# Editing a minibinder against a deazaflavin-dependent oxidoreductase

How does a small protein hold on to a surface that mixes aromatic rings, exposed backbone and charged side chains? Rings welcome greasy partners, backbone needs well-aimed hydrogen bonds, and charges are costly to pull out of water. That is the problem posed by our target, a nitroreductase family deazaflavin-dependent oxidoreductase from Terrabacteria group bacterium ANGP1.

Target sequence: MADWNASVIDDFHAKRGKGIGPWGDNLLLLTTRGAKSGQLRTTPLVYHRDGERYVIAASKGGAPTHPGWYHNLVKYRAAEIEVGTEKFKVRATPIPKGVERDRLYEAHGNVFAGFRDYPKKTKRIIPVVILERIR

Starting binder: MTIKELIEALEGNLSVEEKLKLAIEFYEKHGPGAGEPSENLVEYGKNPKNEKRIRREYKKYKKKAKKDPKYAPFFIAFAIAYLAMELKNQ

The predicted pose of the binder on its target:
Amino acid sequence: MADWNASVIDDFHAKRGKGIGPWGDNLLLLTTRGAKSGQLRTTPLVYHRDGERYVIAASKGGAPTHPGWYHNLVKYRAAEIEVGTEKFKVRATPIPKGVERDRLYEAHGNVFAGFRDYPKKTKRIIPVVILERIR
Amino acid sequence: MTIKELIEALEGNLSVEEKLKLAIEFYEKHGPGAGEPSENLVEYGKNPKNEKRIRREYKKYKKKAKKDPKYAPFFIAFAIAYLAMELKNQ
Repeated sequence: MADWNASVIDDFHAKRGKGIGPWGDNLLLLTTRGAKSGQLRTTPLVYHRDGERYVIAASKGGAPTHPGWYHNLVKYRAAEIEVGTEKFKVRATPIPKGVERDRLYEAHGNVFAGFRDYPKKTKRIIPVVILERIR
Repeated sequence: MTIKELIEALEGNLSVEEKLKLAIEFYEKHGPGAGEPSENLVEYGKNPKNEKRIRREYKKYKKKAKKDPKYAPFFIAFAIAYLAMELKNQ
């Protein structure tokens, strides 16, 4: 079976990060260092902007466990993102619970309404991660 | 289930509602890397402004995914939208 992330990543590059399937322009590529392996892994994710900050959610489709990239960001608070044609390093701030998580997750759901349904599918609190460009 | 088996099922005799349920299940099981909930694709499909694009892209990616499984994520995303549109139009 084809690697689904690889196919989306290839299209992202071919289209310069724009017009990717029904996801449109709302994708970034997140590259994290594996917490156990140390190897780089790239995942396409929907994001929203909070001012100059990029916000992603560790929803994993409402699965009972956190996605691997979230654990990687907890261990290595730095990553690289690609947005459009720009690739740059970011500082990652995981927000696993609390008022700020709630605010940012609600904001994510205001942009992408389907995220409101994920908490209904799981008992875990879905973390949010703030990504800030390192200049 | 393979992407070819899904396509065969969607071309078969299931109701539109049953096809949509199957497509969502397939999508959620394989967890596309975009992290986008299937509910967003359903809402996209229900919006009549998207109908022309959905019909075009669904046809295109069905053909492509039959030949090359790398198009499966695009096919299944547009299949959910297409079936949501069809269900709304019943």

All the structures and binding outcomes here are predictions, with no affinity measurements behind them. The starting binder, a largely helical chain of 90 residues, has no reliable placement on the target. It is the current lead as we begin, and each design is built from, and compared with, the lead of the moment.

## Asparagine 40 to aspartate

Changing asparagine 40 to aspartate makes predicted binding weaker. The edit puts a negative charge in the binder's third helix, but neither version docks convincingly, so contacts cannot explain the loss. The current lead stays.

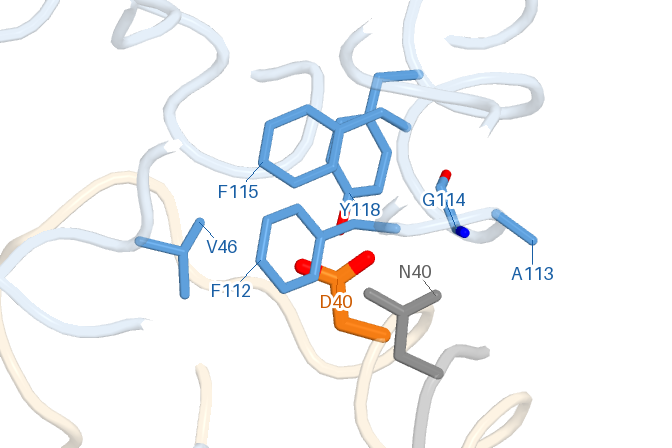
Asparagine 40 to aspartate near target Phe112, Ala113 and Gly114, with the old side chain gray, the new one orange and target residues blue. Here and below, any dashes link polar atoms that lie close in one sampled model; the text counts only contacts that most of the models share.

## Histidine 30 to glutamine

With histidine 30 changed to glutamine, predicted affinity holds about level. This second-helix position trades a ring for a flexible amide, which finds no consistent partner on the target. The edit is not kept.

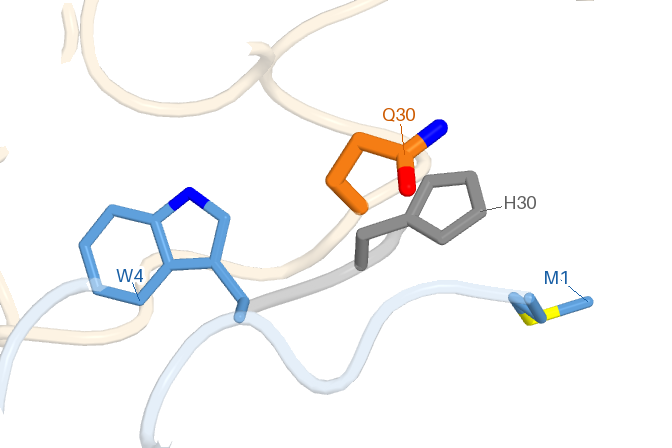
Histidine 30 to glutamine, with target Met1 and Trp4.

## Glutamate 28 to glutamine, glutamate 36 to valine

Glutamate 28 to glutamine and glutamate 36 to valine together leave the modelled interaction much as it was. Gln28, in the second helix, only grazes the target's Lys121. Val36, in the following loop, rests against target Trp23 and Val46, a chemically reasonable match that brings the pair no net gain. Both edits are dropped.

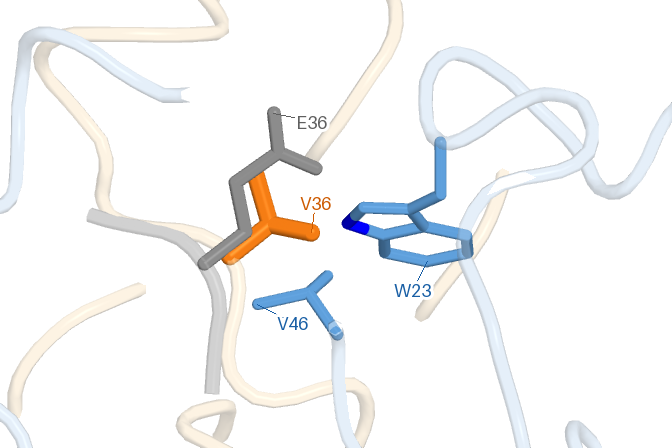
Glutamate 36 to valine, with target Trp23 and Val46.

## Glutamate 39 to aspartate, phenylalanine 78 to histidine

Combining glutamate 39 to aspartate with phenylalanine 78 to histidine is computed to be unfavorable. One shortens an acid in the third helix, and the other makes a fifth-helix ring more polar. Without a trustworthy docked structure there are no contacts to blame, and neither edit is kept.

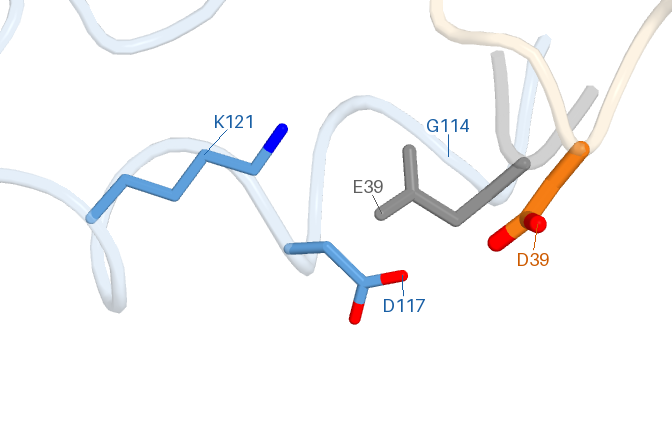
Glutamate 39 to aspartate, with target Gly114, Asp117 and Lys121.

## Lysine 70 to asparagine

The design with lysine 70 changed to asparagine is expected to be a weaker binder. The fifth helix loses a positive charge, but the binder's placement remains too uncertain to say why that matters. Lys70 stays.

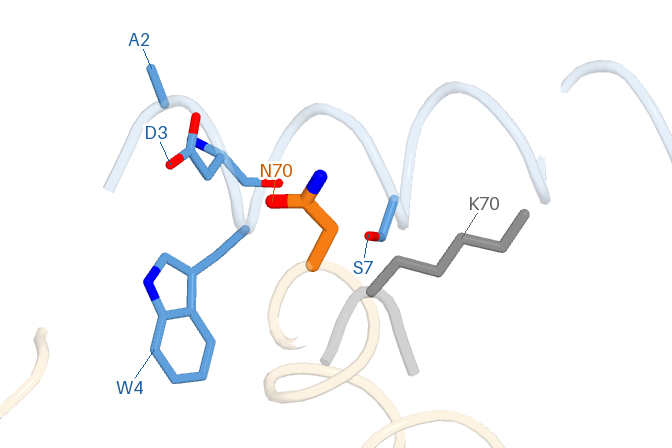
Lysine 70 to asparagine, with target Asp3, Trp4 and Ser7.

## Glutamate 39 to aspartate, phenylalanine 78 to tyrosine

Pairing glutamate 39 to aspartate with phenylalanine 78 to tyrosine leaves predicted binding essentially unchanged. The earlier Asp39 design differs only at position 78, so tyrosine seems a better stand-in for phenylalanine than histidine. The docking is still too uncertain to show why, and the starting sequence remains the current lead.

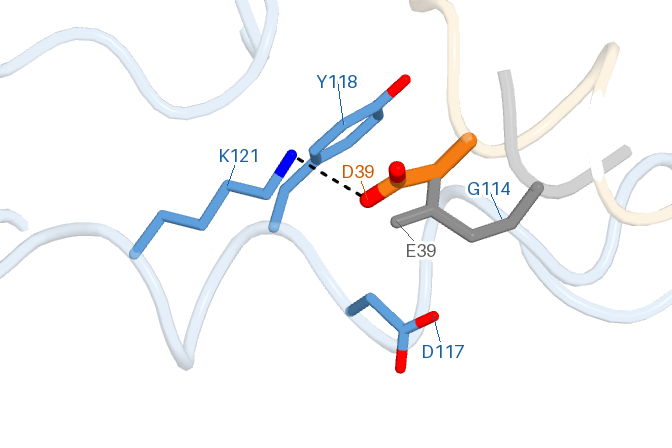
Glutamate 39 to aspartate, with target Gly114, Asp117, Tyr118 and Lys121.

## Glutamate 36 to methionine, asparagine 40 to aspartate

When glutamate 36 goes to methionine and asparagine 40 to aspartate, predicted affinity rises sharply. The binder now settles into a defined position. Met36 lies against the target's Trp23, Val46 and Phe112, a greasy patch that suits a flexible, nonpolar chain better than a carboxylate. Asp40 touches target Phe112 and hydrogen-bonds to the backbone of Ala113 and Gly114.

Aspartate alone was computed to be unfavorable, so adding methionine makes the difference, perhaps by seating the loop where Asp40 can reach its partners. This design becomes the current lead.

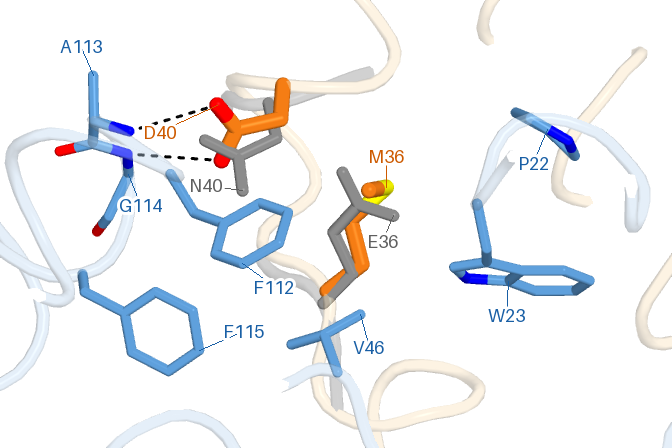
Glutamate 36 to methionine and asparagine 40 to aspartate, with target Trp23, Val46, Phe112, Ala113 and Gly114.

## Glycine 33 to leucine

Changing glycine 33 to leucine makes the modelled interaction stronger. This loop glycine offered a backbone hydrogen bond to the target's Trp23, whereas leucine nestles against Trp4, Val8 and Trp23. Covering that nonpolar surface plausibly accounts for the gain.

Elsewhere, binder Gly35 gains a backbone hydrogen bond to target Tyr118, while binder Arg53 and Phe74 lose contact with target Gly21. Leu33 joins the current lead.

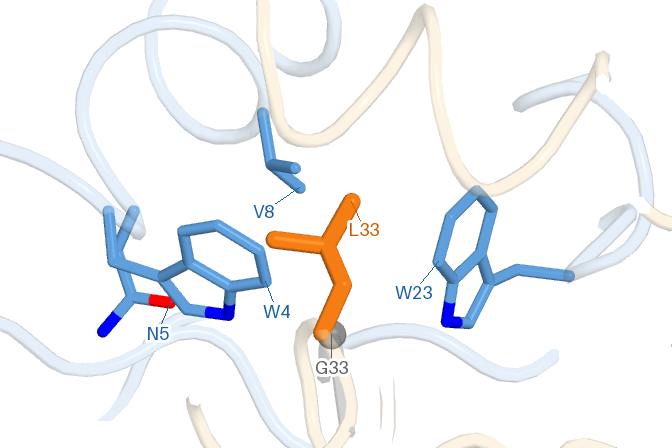
Glycine 33 to leucine, with target Trp4, Val8 and Trp23.

## Glutamate 39 to serine

Glutamate 39 to serine makes little difference to predicted affinity. The glutamate leans on the target's Gly114 but sits near the like-charged Asp117, and serine only brushes both. Lost contact and relieved repulsion may cancel. Glu39 stays.

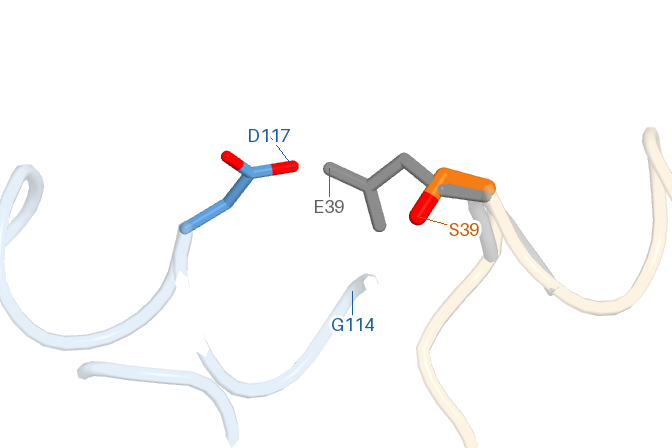
Glutamate 39 to serine, with target Gly114 and Asp117.

## Tyrosine 27 to glutamine, glycine 35 to arginine

With tyrosine 27 changed to glutamine and glycine 35 to arginine, predicted binding is far weaker. The binder no longer docks reliably. Tyr27, in the second helix, had only skimmed the target's Trp4, while Gly35 had hydrogen-bonded through its backbone to Tyr118. Arginine may crowd a closely fitting loop, though losing the tyrosine could also disturb the binder's fold. Both edits are discarded.

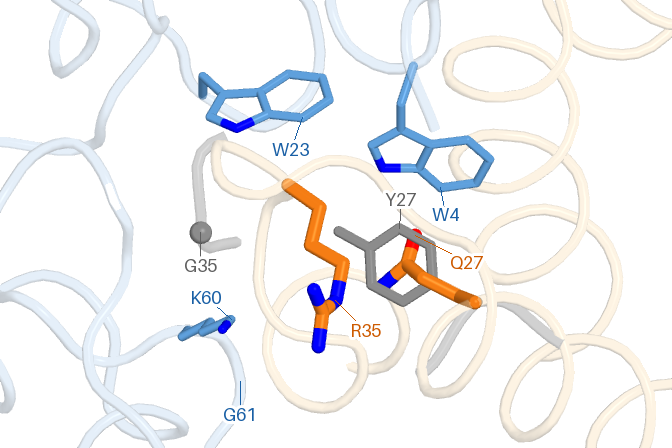
Glycine 35 to arginine and tyrosine 27 to glutamine, laid onto the earlier design's pose, with target Trp4, Trp23, Lys60 and Gly61.

## Glycine 31 to methionine, tyrosine 44 to asparagine

Glycine 31 to methionine plus tyrosine 44 to asparagine is computed to be strongly unfavorable. The loop's Gly31 made a backbone hydrogen bond to the target's Trp4, and methionine finds no lasting contact. In the third helix, Tyr44 covered target Gly21 and Pro22, while asparagine scarcely reaches Pro22.

Binder Leu33 also lets go of target Val8 and Trp23, suggesting that the loop shifts. Either edit could be responsible, and the current lead stands.

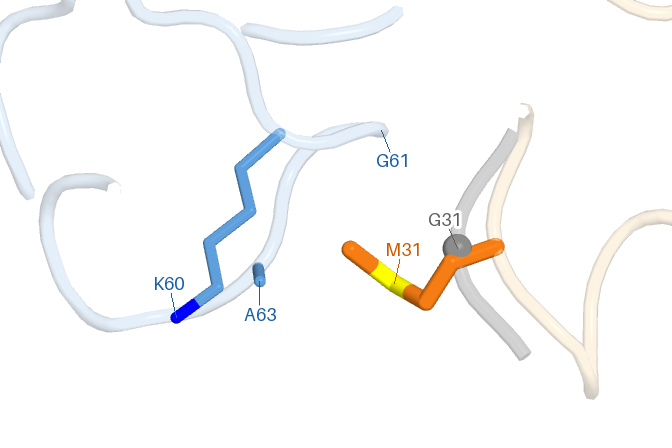
Glycine 31 to methionine, with target Lys60, Gly61 and Ala63.

## Aspartate 40 to asparagine

On changing aspartate 40 back to asparagine, predicted affinity falls. Asparagine still touches the target's Phe112 and hydrogen-bonds to the Gly114 backbone, but the bond to Ala113 goes, as does binder Gly35's bond to Tyr118.

A carboxylate has two oxygens to accept hydrogen bonds from backbone NH groups, and an amide has one. That probably matters only once the binder is seated, since the starting sequence fared better with asparagine. Asp40 stays.

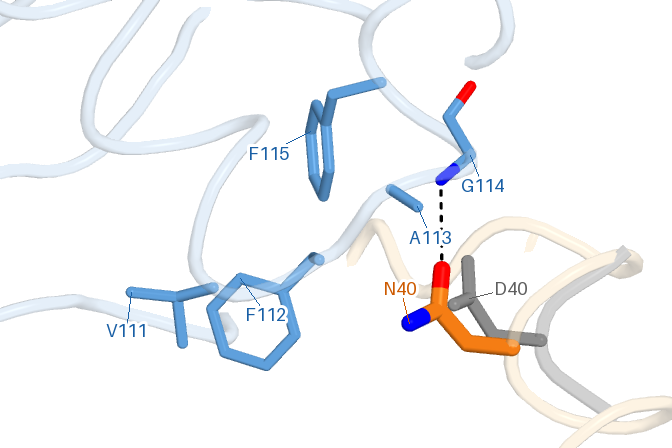
Aspartate 40 to asparagine, with target Phe112, Ala113 and Gly114.

## Leucine 33 to isoleucine, methionine 36 to leucine

Leucine 33 to isoleucine with methionine 36 to leucine gives about the same predicted binding. Ile33 keeps the target's Trp4 and Trp23, giving up Val8 but adding a backbone hydrogen bond to Trp23. Leu36 retains methionine's contacts with target Pro22, Trp23 and Phe112 and also reaches Val46. Nonpolar bulk seems to matter more here than exact shape. The current lead is unchanged.

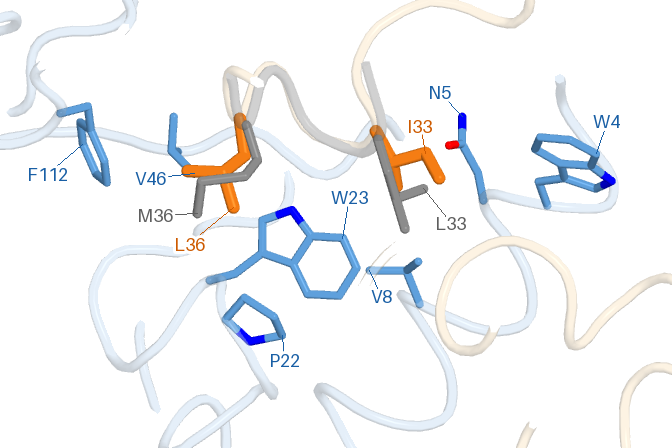
Leucine 33 to isoleucine and methionine 36 to leucine, with target Trp4, Pro22, Trp23, Val46 and Phe112.

## Proline 37 to glycine

The design with proline 37 changed to glycine is expected to be a much stronger binder. Proline pressed against the target's Gly114, Phe115 and Tyr118. Glycine gives up that packing and makes a backbone hydrogen bond to Tyr118, while Gly35 loses its own.

Glycine has the backbone NH that proline lacks, and far more freedom to turn, which may let the loop fit better. Consistent with that, binder Pro32 now meets target Lys60, and binder Phe26 and Tyr27 close on Trp4. This becomes the current lead.

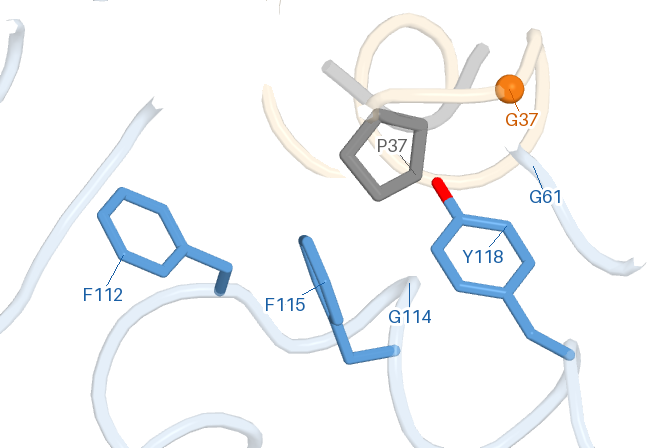
Proline 37 to glycine, with target Gly114, Phe115 and Tyr118.

## Leucine 33 to lysine

After leucine 33 is changed to lysine, the modelled interaction gets much weaker. Both side chains lie against the target's Trp4 and Trp23, so the contacts alone do not explain the drop. A likely cost is drawing lysine's charge partly out of water, which leucine and isoleucine avoid. Leu33 stays.

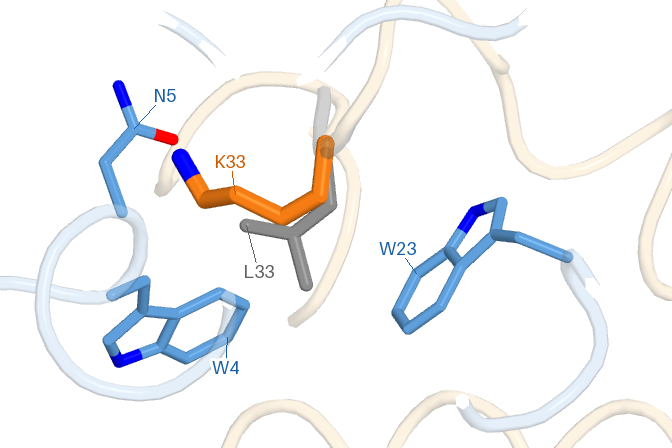
Leucine 33 to lysine, with target Trp4 and Trp23.

## Leucine 41 to tyrosine, arginine 53 to lysine

Leucine 41 to tyrosine together with arginine 53 to lysine is computed to be favorable. In the third helix, Leu41 touched only the target's Pro22, while tyrosine also reaches Trp23 and hydrogen-bonds to it. In the fourth helix, Arg53 had come to bond with the backbone of target Gly19 and Gly21, and lysine keeps just Gly21.

Tyrosine's ring and hydroxyl offer a plausible explanation, but neither edit is tested alone. Both enter the current lead.

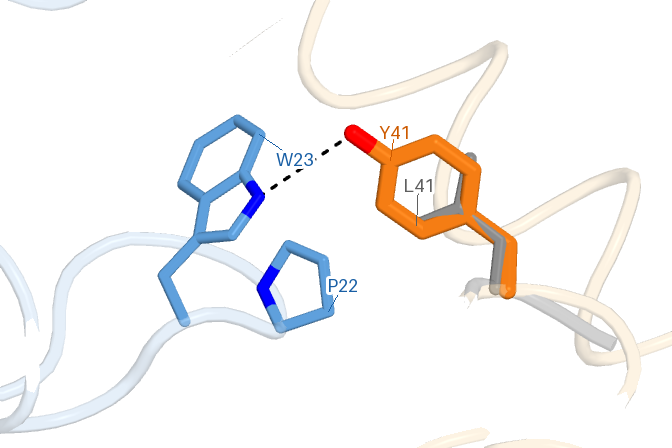
Leucine 41 to tyrosine, with target Pro22 and Trp23.

## Histidine 30 to leucine, alanine 77 to tyrosine

With histidine 30 changed to leucine and alanine 77 to tyrosine, predicted affinity falls steeply. Leu30 keeps histidine's contact with the target's Trp4 but loses Met1. In the fifth helix, Ala77 touched only target Pro22, and tyrosine spreads over Gly21, Pro22 and Trp23.

Meanwhile, binder Tyr41 loses its hydrogen bond to Trp23, and binder Phe74 loses contact with that ring. The added bulk may displace better partners, although Leu30 could share the blame. Neither edit is kept.

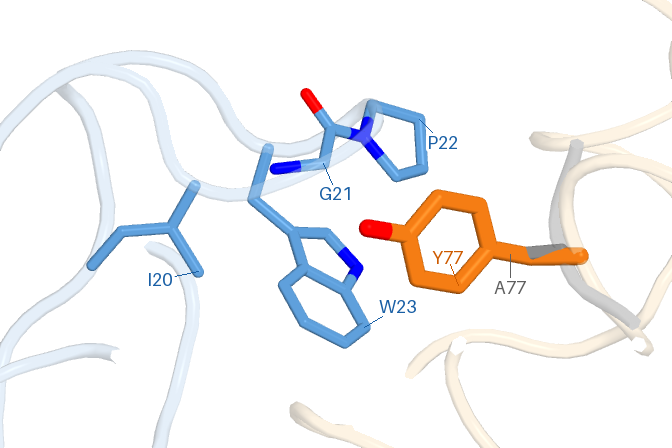
Alanine 77 to tyrosine, with target Gly21, Pro22 and Trp23.

## What this target wants from a binder

The best design overall carries Leu33, Met36, Gly37, Asp40, Tyr41 and Lys53. Its predicted binding is far stronger than the starting binder's, and its interface is modelled with confidence.

Final binder: MTIKELIEALEGNLSVEEKLKLAIEFYEKHGPLAGMGSEDYVEYGKNPKNEKKIRREYKKYKKKAKKDPKYAPFFIAFAIAYLAMELKNQ

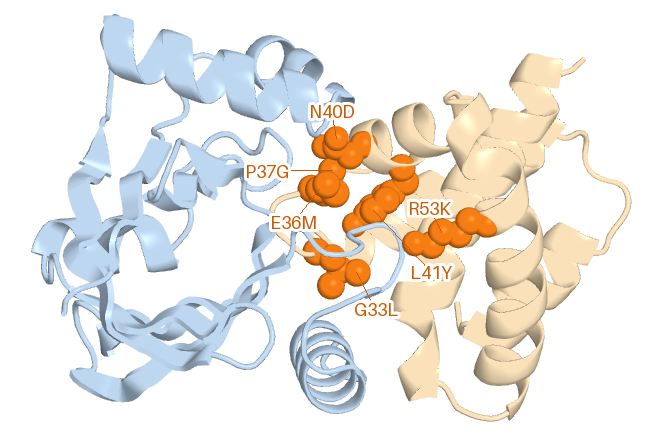
The whole final complex, with the target pale blue, the binder pale orange and side chains that differ from the start as orange spheres.

The predictions favor nonpolar cover for the target's two tryptophans, Trp4 and Trp23. Binder Leu33 touches both, while Met36 reaches Trp23, Val46, Phe112 and Phe115. Isoleucine and leucine, respectively, serve about as well when introduced together. Binder Phe26, Tyr27, His30 and the fifth helix surround Trp4, and Tyr41, favored alongside Lys53, adds a ring and a hydrogen bond at Trp23.

They also favor a loop that can bond through its backbone. Binder Ala34 bonds to target Val46, Gly35 to Ser59 and Gly61, and Gly37 to Tyr118. With the loop seated, position 40 prefers aspartate, which ends up bonded to the target's Gly114 backbone and Tyr118. Position 39 appears more forgiving, though its glutamate finally forms a salt bridge with target Lys121.

The predictions argue against lysine at binder position 33, proline at 37, and glutamate at 36 alongside Asp40. More tentatively, since these edits came in pairs, they discourage bulky replacements for Gly31, Gly35 and Ala77, and the loss of the rings at 27 and 44.